The binder covered a mostly helical surface of small ribosomal subunit protein uS9 from Sulfurisphaera tokodaii. There, two target helices displayed a patch of methionine, leucine, isoleucine, valine and tyrosine side chains, with charged residues among and around them. All structures and binding effects described here were model predictions, and experiments might show something different.

Target sequence: MSQQSQVIITYARRKMARARCYITPGKGRVFVNDIPLEIIPMEVVRMKIMEPLLLAGEKISSSIDAKIYVEGGGVMGQADAARMALARALVKFTGSKELEEIYKVYDRTMLAGDPRQTESEKWMRYSARRWRQKAYR

Starting minibinder, 89 residues: ESLDEKAERIVKRLKGIAPVQKFVLWHLAKNSKELGEKIRKFLEKKMKKYEKKAEKDPNLKKNIEILKKKAEKRPPFSIDKLERVVSNQ

This is the structural model for those sequences.
């Protein structure tokens, strides 16, 4: 089934940080909280989020637009969550098993969630969205 | 299946993936004792060519250096893991 006109949405969490990524066909424009990825000031953050794009290759990277929104946690947790959401989005967008395997061998944490997230997700699934909103307080 | 036949299949699959992916796979596998000579020679040749191209493109050079440094910190992986990565189903 064609997905050329659809927005693909992915989510990720790392520690207390969470990210969502919207990916569409496009011209290689990627934003994090409305800031173009290329001009994000912290090099470590910028490069970490760029890794999935670099690994996908120029053909794929230049054919998509992505908007990433991150919140919660610290700066490096947000970078990890953003990277994970973007990597998941690229795998889903391309449908490429090869890309998925390359991400896994490059860095185990690129597609896999935080191990603590699994335990948190279990009890959060019971009343996850409402309970999580209360925990913000 | 012989190791030579496995190596030929892997090399054939490697021809079909992006150059940057071959570069990263080389740096993940180059120190593997299990990597066959045929695969090693293929990846070395492609890596040399890709690095020569990168010398002419400062942005490409910067980007692949980042990938190389991270890949080199990973433990080397096996020929079986390389095969799984390049299999397209």
């Amino acid at each position: 089934m064609s997905q050329q006109s659809q927005v693909i949405i992915t989510y990720a969490r790392r520690k207390m940080a969470r990210a969502r990524c919207y990916i569409t066909p496009g011209k290689g424009r990627v934003f994090v909280n409305d800031i173009p990825l290329e001009i994000i000031p912290m090099e470590v953050v910028r490069m970490k989020i760029m890794e999935p794009l670099l690994l996908a290759g120029e053909k794929i990277s230049s054919s998509i637009d992505a908007k990433i929104y991150v919140e919660g946690g610290g700066v490096m947790g947000q970078a990890d969550a953003a990277r994970m959401a973007l990597a998941r989005a690229l795998v889903k967008f391309t449908g490429s098993k090869e890309l998925e395997e390359i991400y896994k061998v490059y860095d185990r944490t690129m597609l896999a969630g935080d191990p603590r997230q699994t335990e948190s997700e279990k009890w959060m699934r019971y009343s996850a969205r409402r309970w999580r909103q209360k925990a913000y307080r | 299946e012989s190791l030579d036949e496995k190596a030929e299949r892997i090399v054939k699959r490697l021809k079909g993936i992006a150059p940057v992916q071959k570069f990263v796979l080389w740096h993940l596998a180059k120190n593997s004792k299990e990597l066959g000579e045929k695969i090693r020679k293929f990846l070395e040749k492609k890596m040399k060519k890709y690095e020569k191209k990168a010398e002419k493109d400062p942005n490409l050079k910067k980007n692949i250096e980042i990938l190389k440094k991270k890949a080199e910190k990973r433990p080397p992986f096996s020929i079986d893991k390389l095969e799984r990565v390049v299999s397209n189903q």

The binder met the target through helices 2, 4 and 5 and nearby loops. Each mutant was made from, and compared with, the best design so far, called the working design.

## Mutant 1: position 70

The first mutant had tyrosine in place of Lys70, in helix 4. The lysine formed a salt bridge with target Glu51 and lay against target Tyr106, close to the target's positive Lys48 and Arg83. Predicted binding was far weaker, and no reliable complex emerged. Losing the salt bridge probably outweighed any relief from charge repulsion.

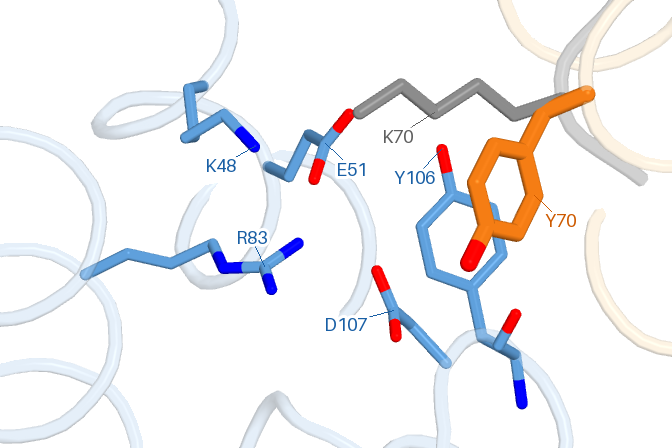
Tyrosine (orange) in place of Lys70 (gray), overlaid on the working design's pose, with target Lys48, Glu51, Arg83 and Tyr106 in blue. Dashes in these pictures mark polar contacts in a single prediction; the text goes by what most predictions agree on, which may be fewer bonds.

## Mutant 2: positions 74 and 86

Tryptophan in place of Arg74 was paired with methionine in place of Val86. The loop arginine hydrogen-bonded to the backbone of target Val105 and touched target Tyr106, near target Arg108, while the valine only grazed target Glu98. The pair was predicted to be strongly deleterious, leaving the binder's placement uncertain. The arginine had more contacts to lose, but neither substitution was tested alone.

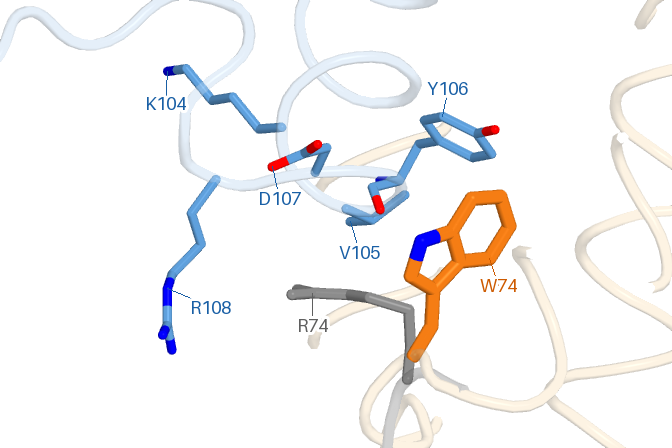
Tryptophan in place of Arg74, overlaid on the working pose near target Val105, Tyr106 and Arg108.

## Mutant 3: positions 25 and 67

This mutant carried phenylalanine in place of Leu25 and proline in place of Leu67. Leu25 skimmed target Val105, whereas Leu67 nestled against target Leu54, Leu55 and Tyr106. It underperformed badly in silico, with no dependable binding mode. Proline lacks the backbone hydrogen bond donor that a helix needs and may have distorted helix 4, although the phenylalanine could also have contributed.

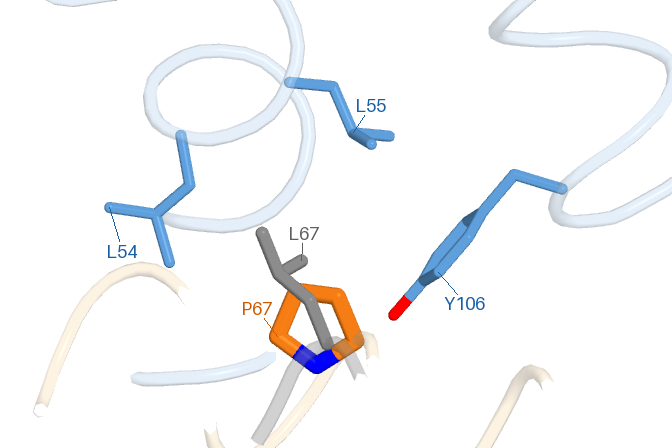
Proline in place of Leu67, overlaid on the working pose beside target Leu54, Leu55 and Tyr106.

## Mutant 4: position 70

Arginine in place of Lys70 kept the positive charge facing target Glu51. Predicted affinity was much lower, and the complex could not be modelled with confidence. Charge alone was apparently insufficient. Like tyrosine, arginine has a broad, flat end that may fit poorly among target Glu51, Arg83 and Tyr106.

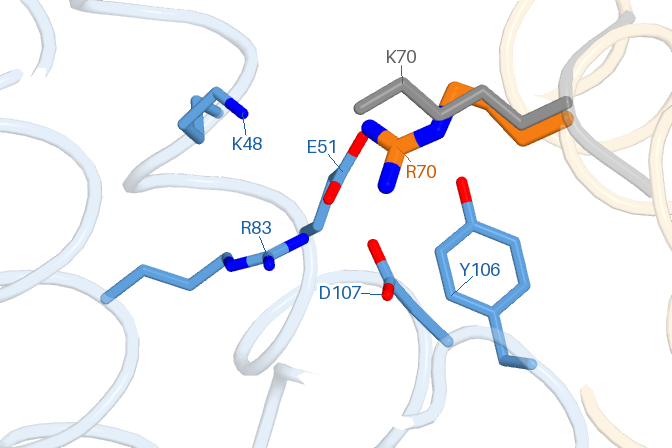
Arginine in place of Lys70, overlaid on the working pose among target Lys48, Glu51, Arg83 and Tyr106.

## Mutant 5: positions 28 and 66

Next came tyrosine in place of Leu28, which rested on target Val105, and leucine in place of Ile66, which rested on target Met47. Together they were predicted to diminish binding sharply. No convincing arrangement of the chains remained. The larger ring might have crowded the target valine, but its effect could not be separated from the leucine's.

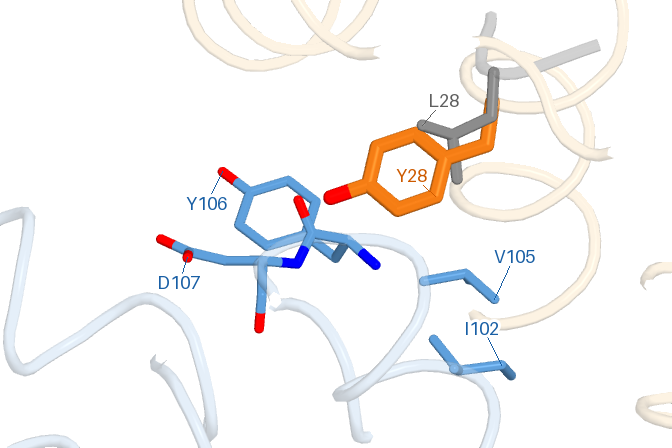
Tyrosine in place of Leu28, overlaid on the working pose near target Ile102, Val105 and Tyr106.

## Mutant 6: positions 21 and 88

Methionine in place of Gln21 accompanied valine in place of Asn88. From helix 2, the glutamine hydrogen-bonded to the backbone of target Leu55 and touched target Ile102, while the asparagine met target Glu98. Predicted binding was much weaker, with no trustworthy pose. One possible cause was that methionine's side chain cannot donate that hydrogen bond.

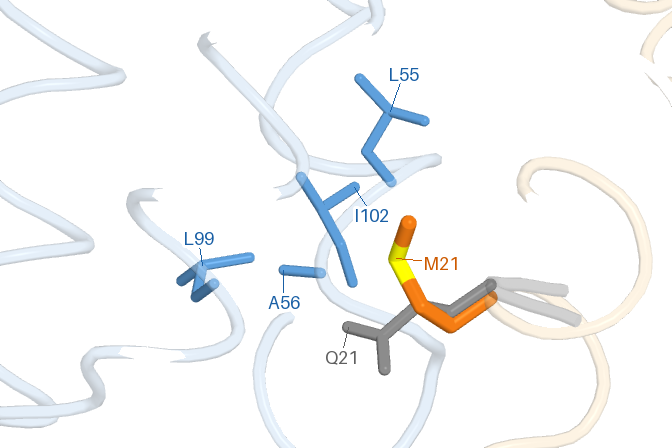
Methionine in place of Gln21, overlaid on the working pose near target Leu55 and Ile102.

## Mutant 7: positions 25 and 63

Aspartate in place of Leu25, which just reached target Val105, was combined with serine in place of Asn63, which leaned on target Leu54. The combination was predicted to be highly deleterious, and its docking was unresolved. A charge beside a hydrophobic patch may have been costly, as may shortening the side chain that covered the target leucine.

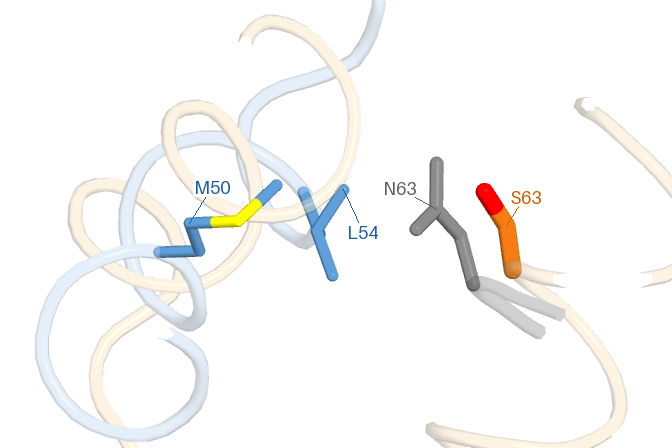
Serine in place of Asn63, overlaid on the working pose near target Met50 and Leu54.

## Mutant 8: position 77

Isoleucine in place of Phe77 altered a loop residue lying against target Val105. This substitution was predicted to boost binding greatly, and the mutant became the working design. Isoleucine kept that contact. Elsewhere, binder Gln89 gained a hydrogen bond to target Glu98, and binder Lys62 was no longer close to target Arg46. The smaller hydrophobic side chain may have let the binder settle more comfortably.

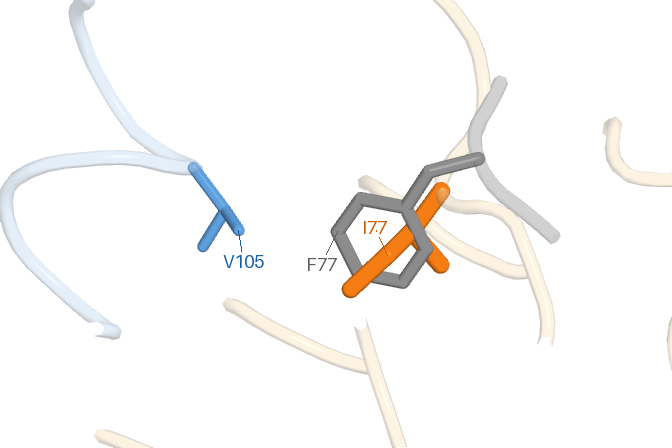
Isoleucine in place of Phe77, beside target Val105.

## Mutant 9: positions 66 and 74

This mutant had methionine in place of Ile66 and lysine in place of Arg74. The isoleucine touched target Met47, and the arginine lay on target Tyr106 near the like charge of target Arg108. Predicted affinity was higher, so both substitutions were carried forward.

Met66 reached target Glu51 as well as Met47, while Lys74 stayed on the tyrosine without closely approaching target Arg108. Broader packing, reduced repulsion or both may have helped. The gain came even though binder Leu67 lost target Leu54, binder Gln89 lost its hydrogen bond, and binder Lys62 again neared target Arg46.

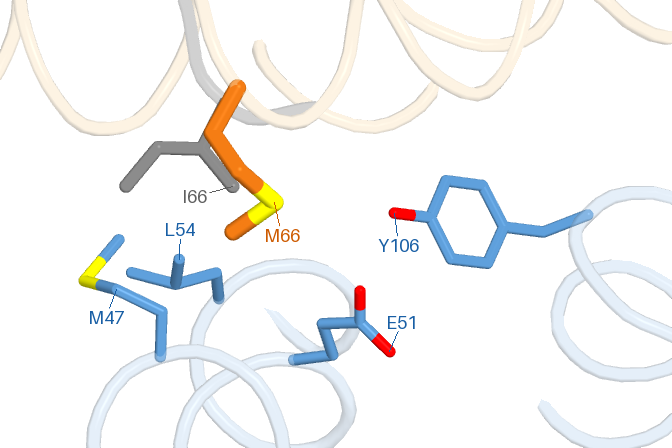
Methionine in place of Ile66, with target Met47, Glu51, Leu54 and Tyr106.

## Mutant 10: position 28

Lysine in place of Leu28 changed helix 2 where it met target Val105. The mutant heavily underperformed the working design in silico and could not be placed reliably. A valine offers nothing to compensate a charge. Both this result and the earlier tyrosine mutant were consistent with a preference for a moderately sized nonpolar side chain.

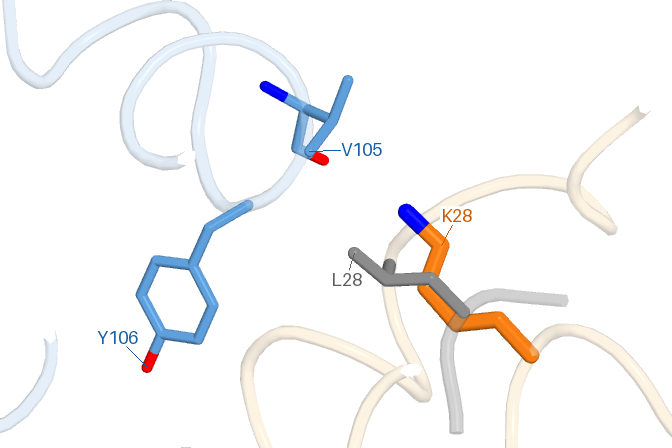
Lysine in place of Leu28, overlaid on the working pose near target Val105 and Tyr106.

## Mutant 11: position 20

Alanine in place of Val20 shortened a helix 2 residue that lightly brushed target Leu54, Leu55 and Gly57. Predicted binding was far weaker. Alanine still grazed the leucines, and binder Val24, Leu25 and Lys62 gained contacts with target Tyr106, Ile102 and Met47, respectively. These contacts did not explain so large a loss.

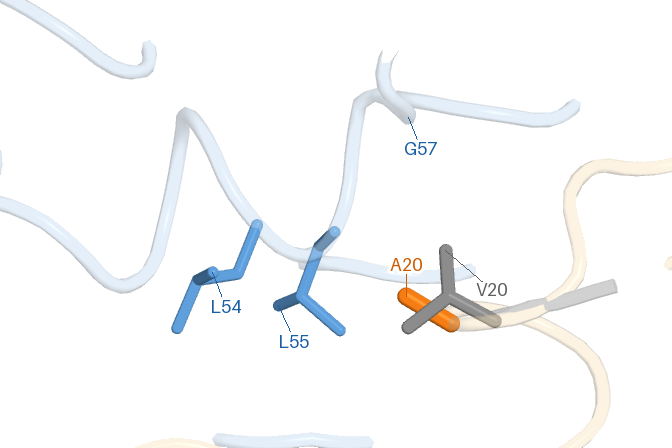
Alanine in place of Val20, near target Leu54, Leu55 and Gly57.

## Mutant 12: positions 70 and 74

Phenylalanine in place of Lys70 came with arginine in place of Lys74. Both lysines touched target Tyr106, and Lys70 by now formed salt bridges with target Glu51 and Asp107. The pair was predicted to diminish binding severely, and no credible complex was obtained. Since earlier designs had accommodated Arg74, removal of the salt bridges seemed the likelier cause.

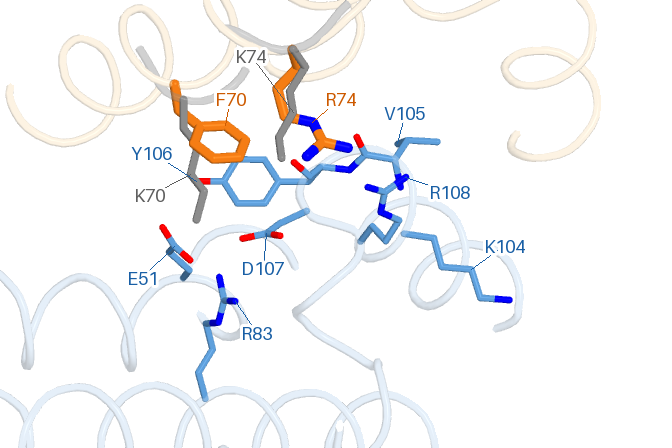
Phenylalanine in place of Lys70 and arginine in place of Lys74, overlaid on the working pose near target Glu51, Tyr106, Asp107 and Arg108.

## Mutant 13: position 88

Glycine in place of Asn88 removed a side chain near the binder's C-terminus that now rested on target Lys97. The substitution was predicted to be beneficial and entered the working design. Glycine only skimmed target Lys97, Glu98 and Glu101, while binder Ile77 regained a contact with target Val105 that had lapsed. A more flexible tail may have eased nearby packing, though the contacts gave no clear explanation.

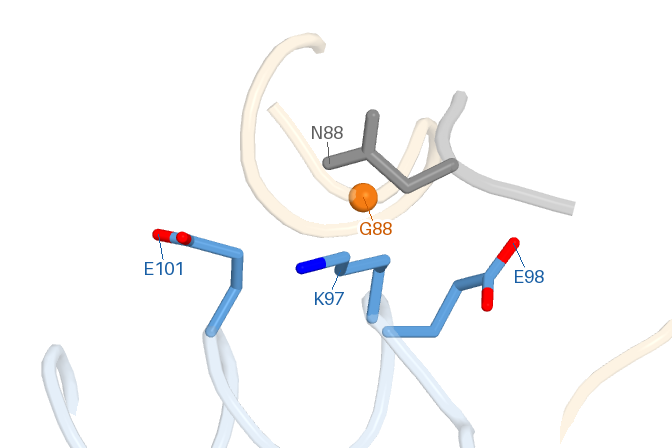
Glycine in place of Asn88, near target Lys97, Glu98 and Glu101.

## Mutant 14: positions 20 and 70

Alanine in place of Val20 was joined by phenylalanine in place of Lys70. The valine brushed target Leu54, Leu55 and Gly57, and the lysine paired with target Glu51 and Asp107. Predicted affinity was far lower, and the binding mode was uncertain. The alanine had already been unfavorable alone, and an uncharged ring facing the target's carboxylates probably added to the cost.

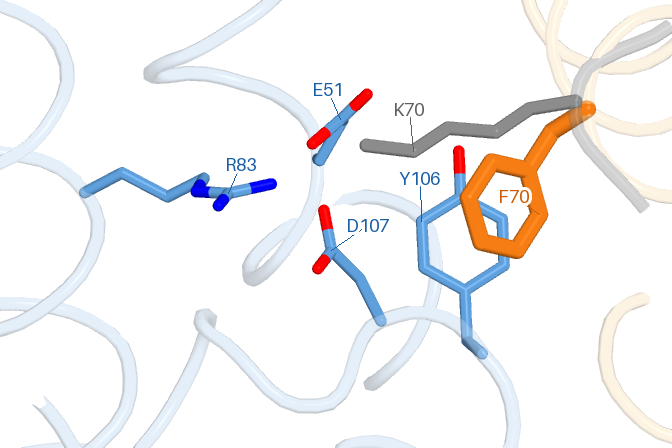
Phenylalanine in place of Lys70, overlaid on the working pose among target Glu51, Arg83, Tyr106 and Asp107.

## Mutant 15: position 71

Phenylalanine in place of Ala71 enlarged a helix 4 residue that had no consistent contact with the target. In silico, the mutant underperformed by a wide margin. The ring reached target Tyr106, but binder Lys74 lost its hold on that tyrosine and binder Ile77 left target Val105. The added bulk seemed to displace the neighboring loop.

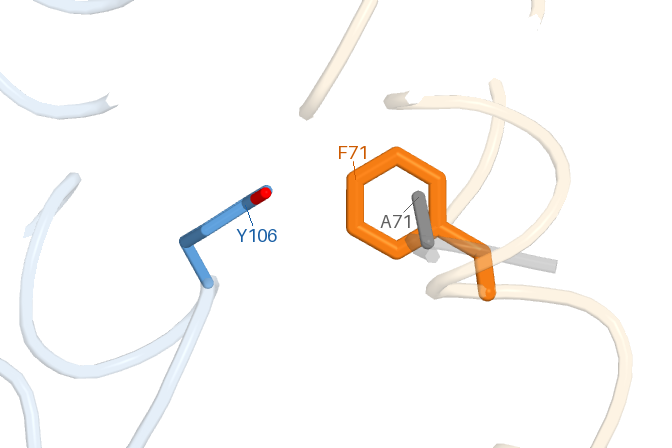
Phenylalanine in place of Ala71, beside target Tyr106.

## Mutant 16: position 62

Glycine in place of Lys62 removed a helix 4 side chain that formed a salt bridge with target Glu43 and sat near target Arg46. The substitution was predicted to be roughly neutral and was not kept. Glycine made no lasting target contact, so the lost attraction and lost repulsion may have cancelled.

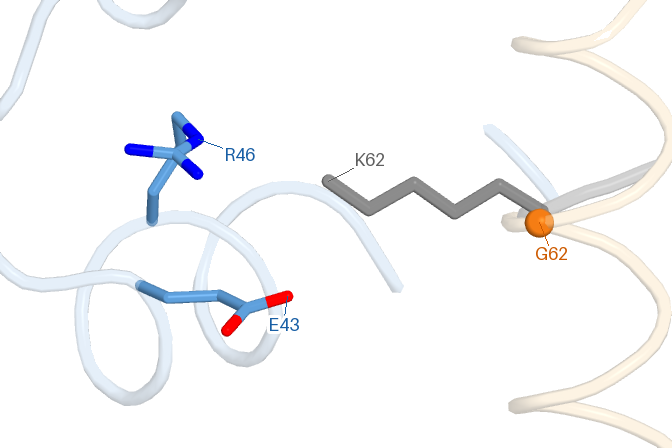
Glycine in place of Lys62, near target Glu43 and Arg46.

## Mutant 17: position 81

Arginine in place of Lys81 changed a helix 5 residue lying against target Val105. Predicted binding was essentially unchanged, and the lysine stayed. Arginine made the same contact, presumably because either side chain can lay its hydrocarbon stem against valine.

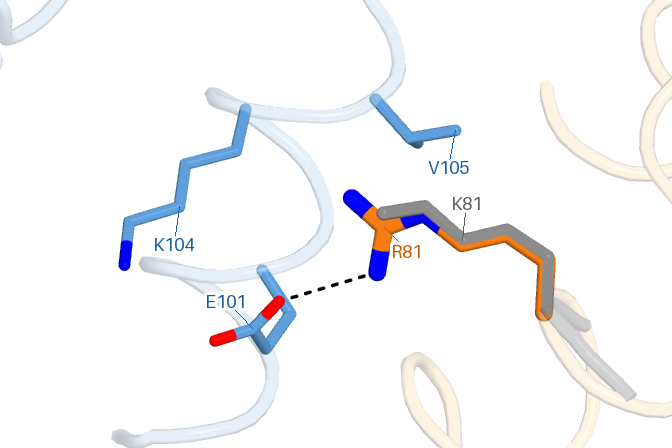
Arginine in place of Lys81, near target Glu101, Lys104 and Val105.

## The best design

Mutant 13 was the best overall, with far stronger predicted binding than the start and a confidently modelled interface. It carried methionine in place of Ile66, lysine in place of Arg74, isoleucine in place of Phe77 and glycine in place of Asn88.

Final sequence: ESLDEKAERIVKRLKGIAPVQKFVLWHLAKNSKELGEKIRKFLEKKMKKYEKKAEKDPNLKKNIEMLKKKAEKKPPISIDKLERVVSGQ

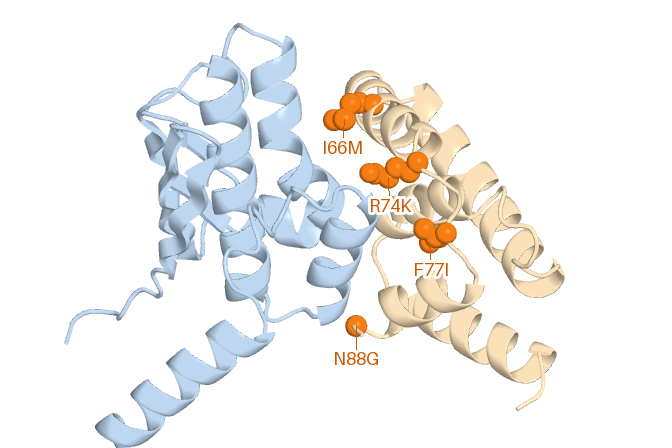
The whole final complex, with the target in pale blue, the binder in pale orange and the side chains that differ from the start as orange spheres.

## What this target wants from a binder

The predictions favored aliphatic side chains over the target's hydrophobic patch. Binder Leu28, Ile77 and Val85 gathered around target Val105, alongside lysine or arginine at position 81, and isoleucine was much preferred to phenylalanine at 77. Binder Val24 and Leu67 covered target Leu55, whose backbone was hydrogen-bonded by binder Gln21, and binder Asn63 lay on target Leu54. Positions 21, 24, 63, 67 and 85 were never varied alone, so their roles rested mainly on the modelled structure.

Among the charged residues, the predictions favored lysine at binder position 70, bridging target Glu51 and Asp107 while lying against target Tyr106. Binder Met66 and Lys74 were favored as a pair, covering target Met47 and Tyr106. At the binder's margins, valine was preferred to alanine at 20 and glycine to asparagine at 88, while the lysine at 62 appeared dispensable.

The predictions argued against arginine or an aromatic ring at binder position 70, lysine at 28 and a bulky ring at 71. Proline at 67, aspartate at 25 and tyrosine at 28 also looked unfavorable, though each was seen only alongside another substitution.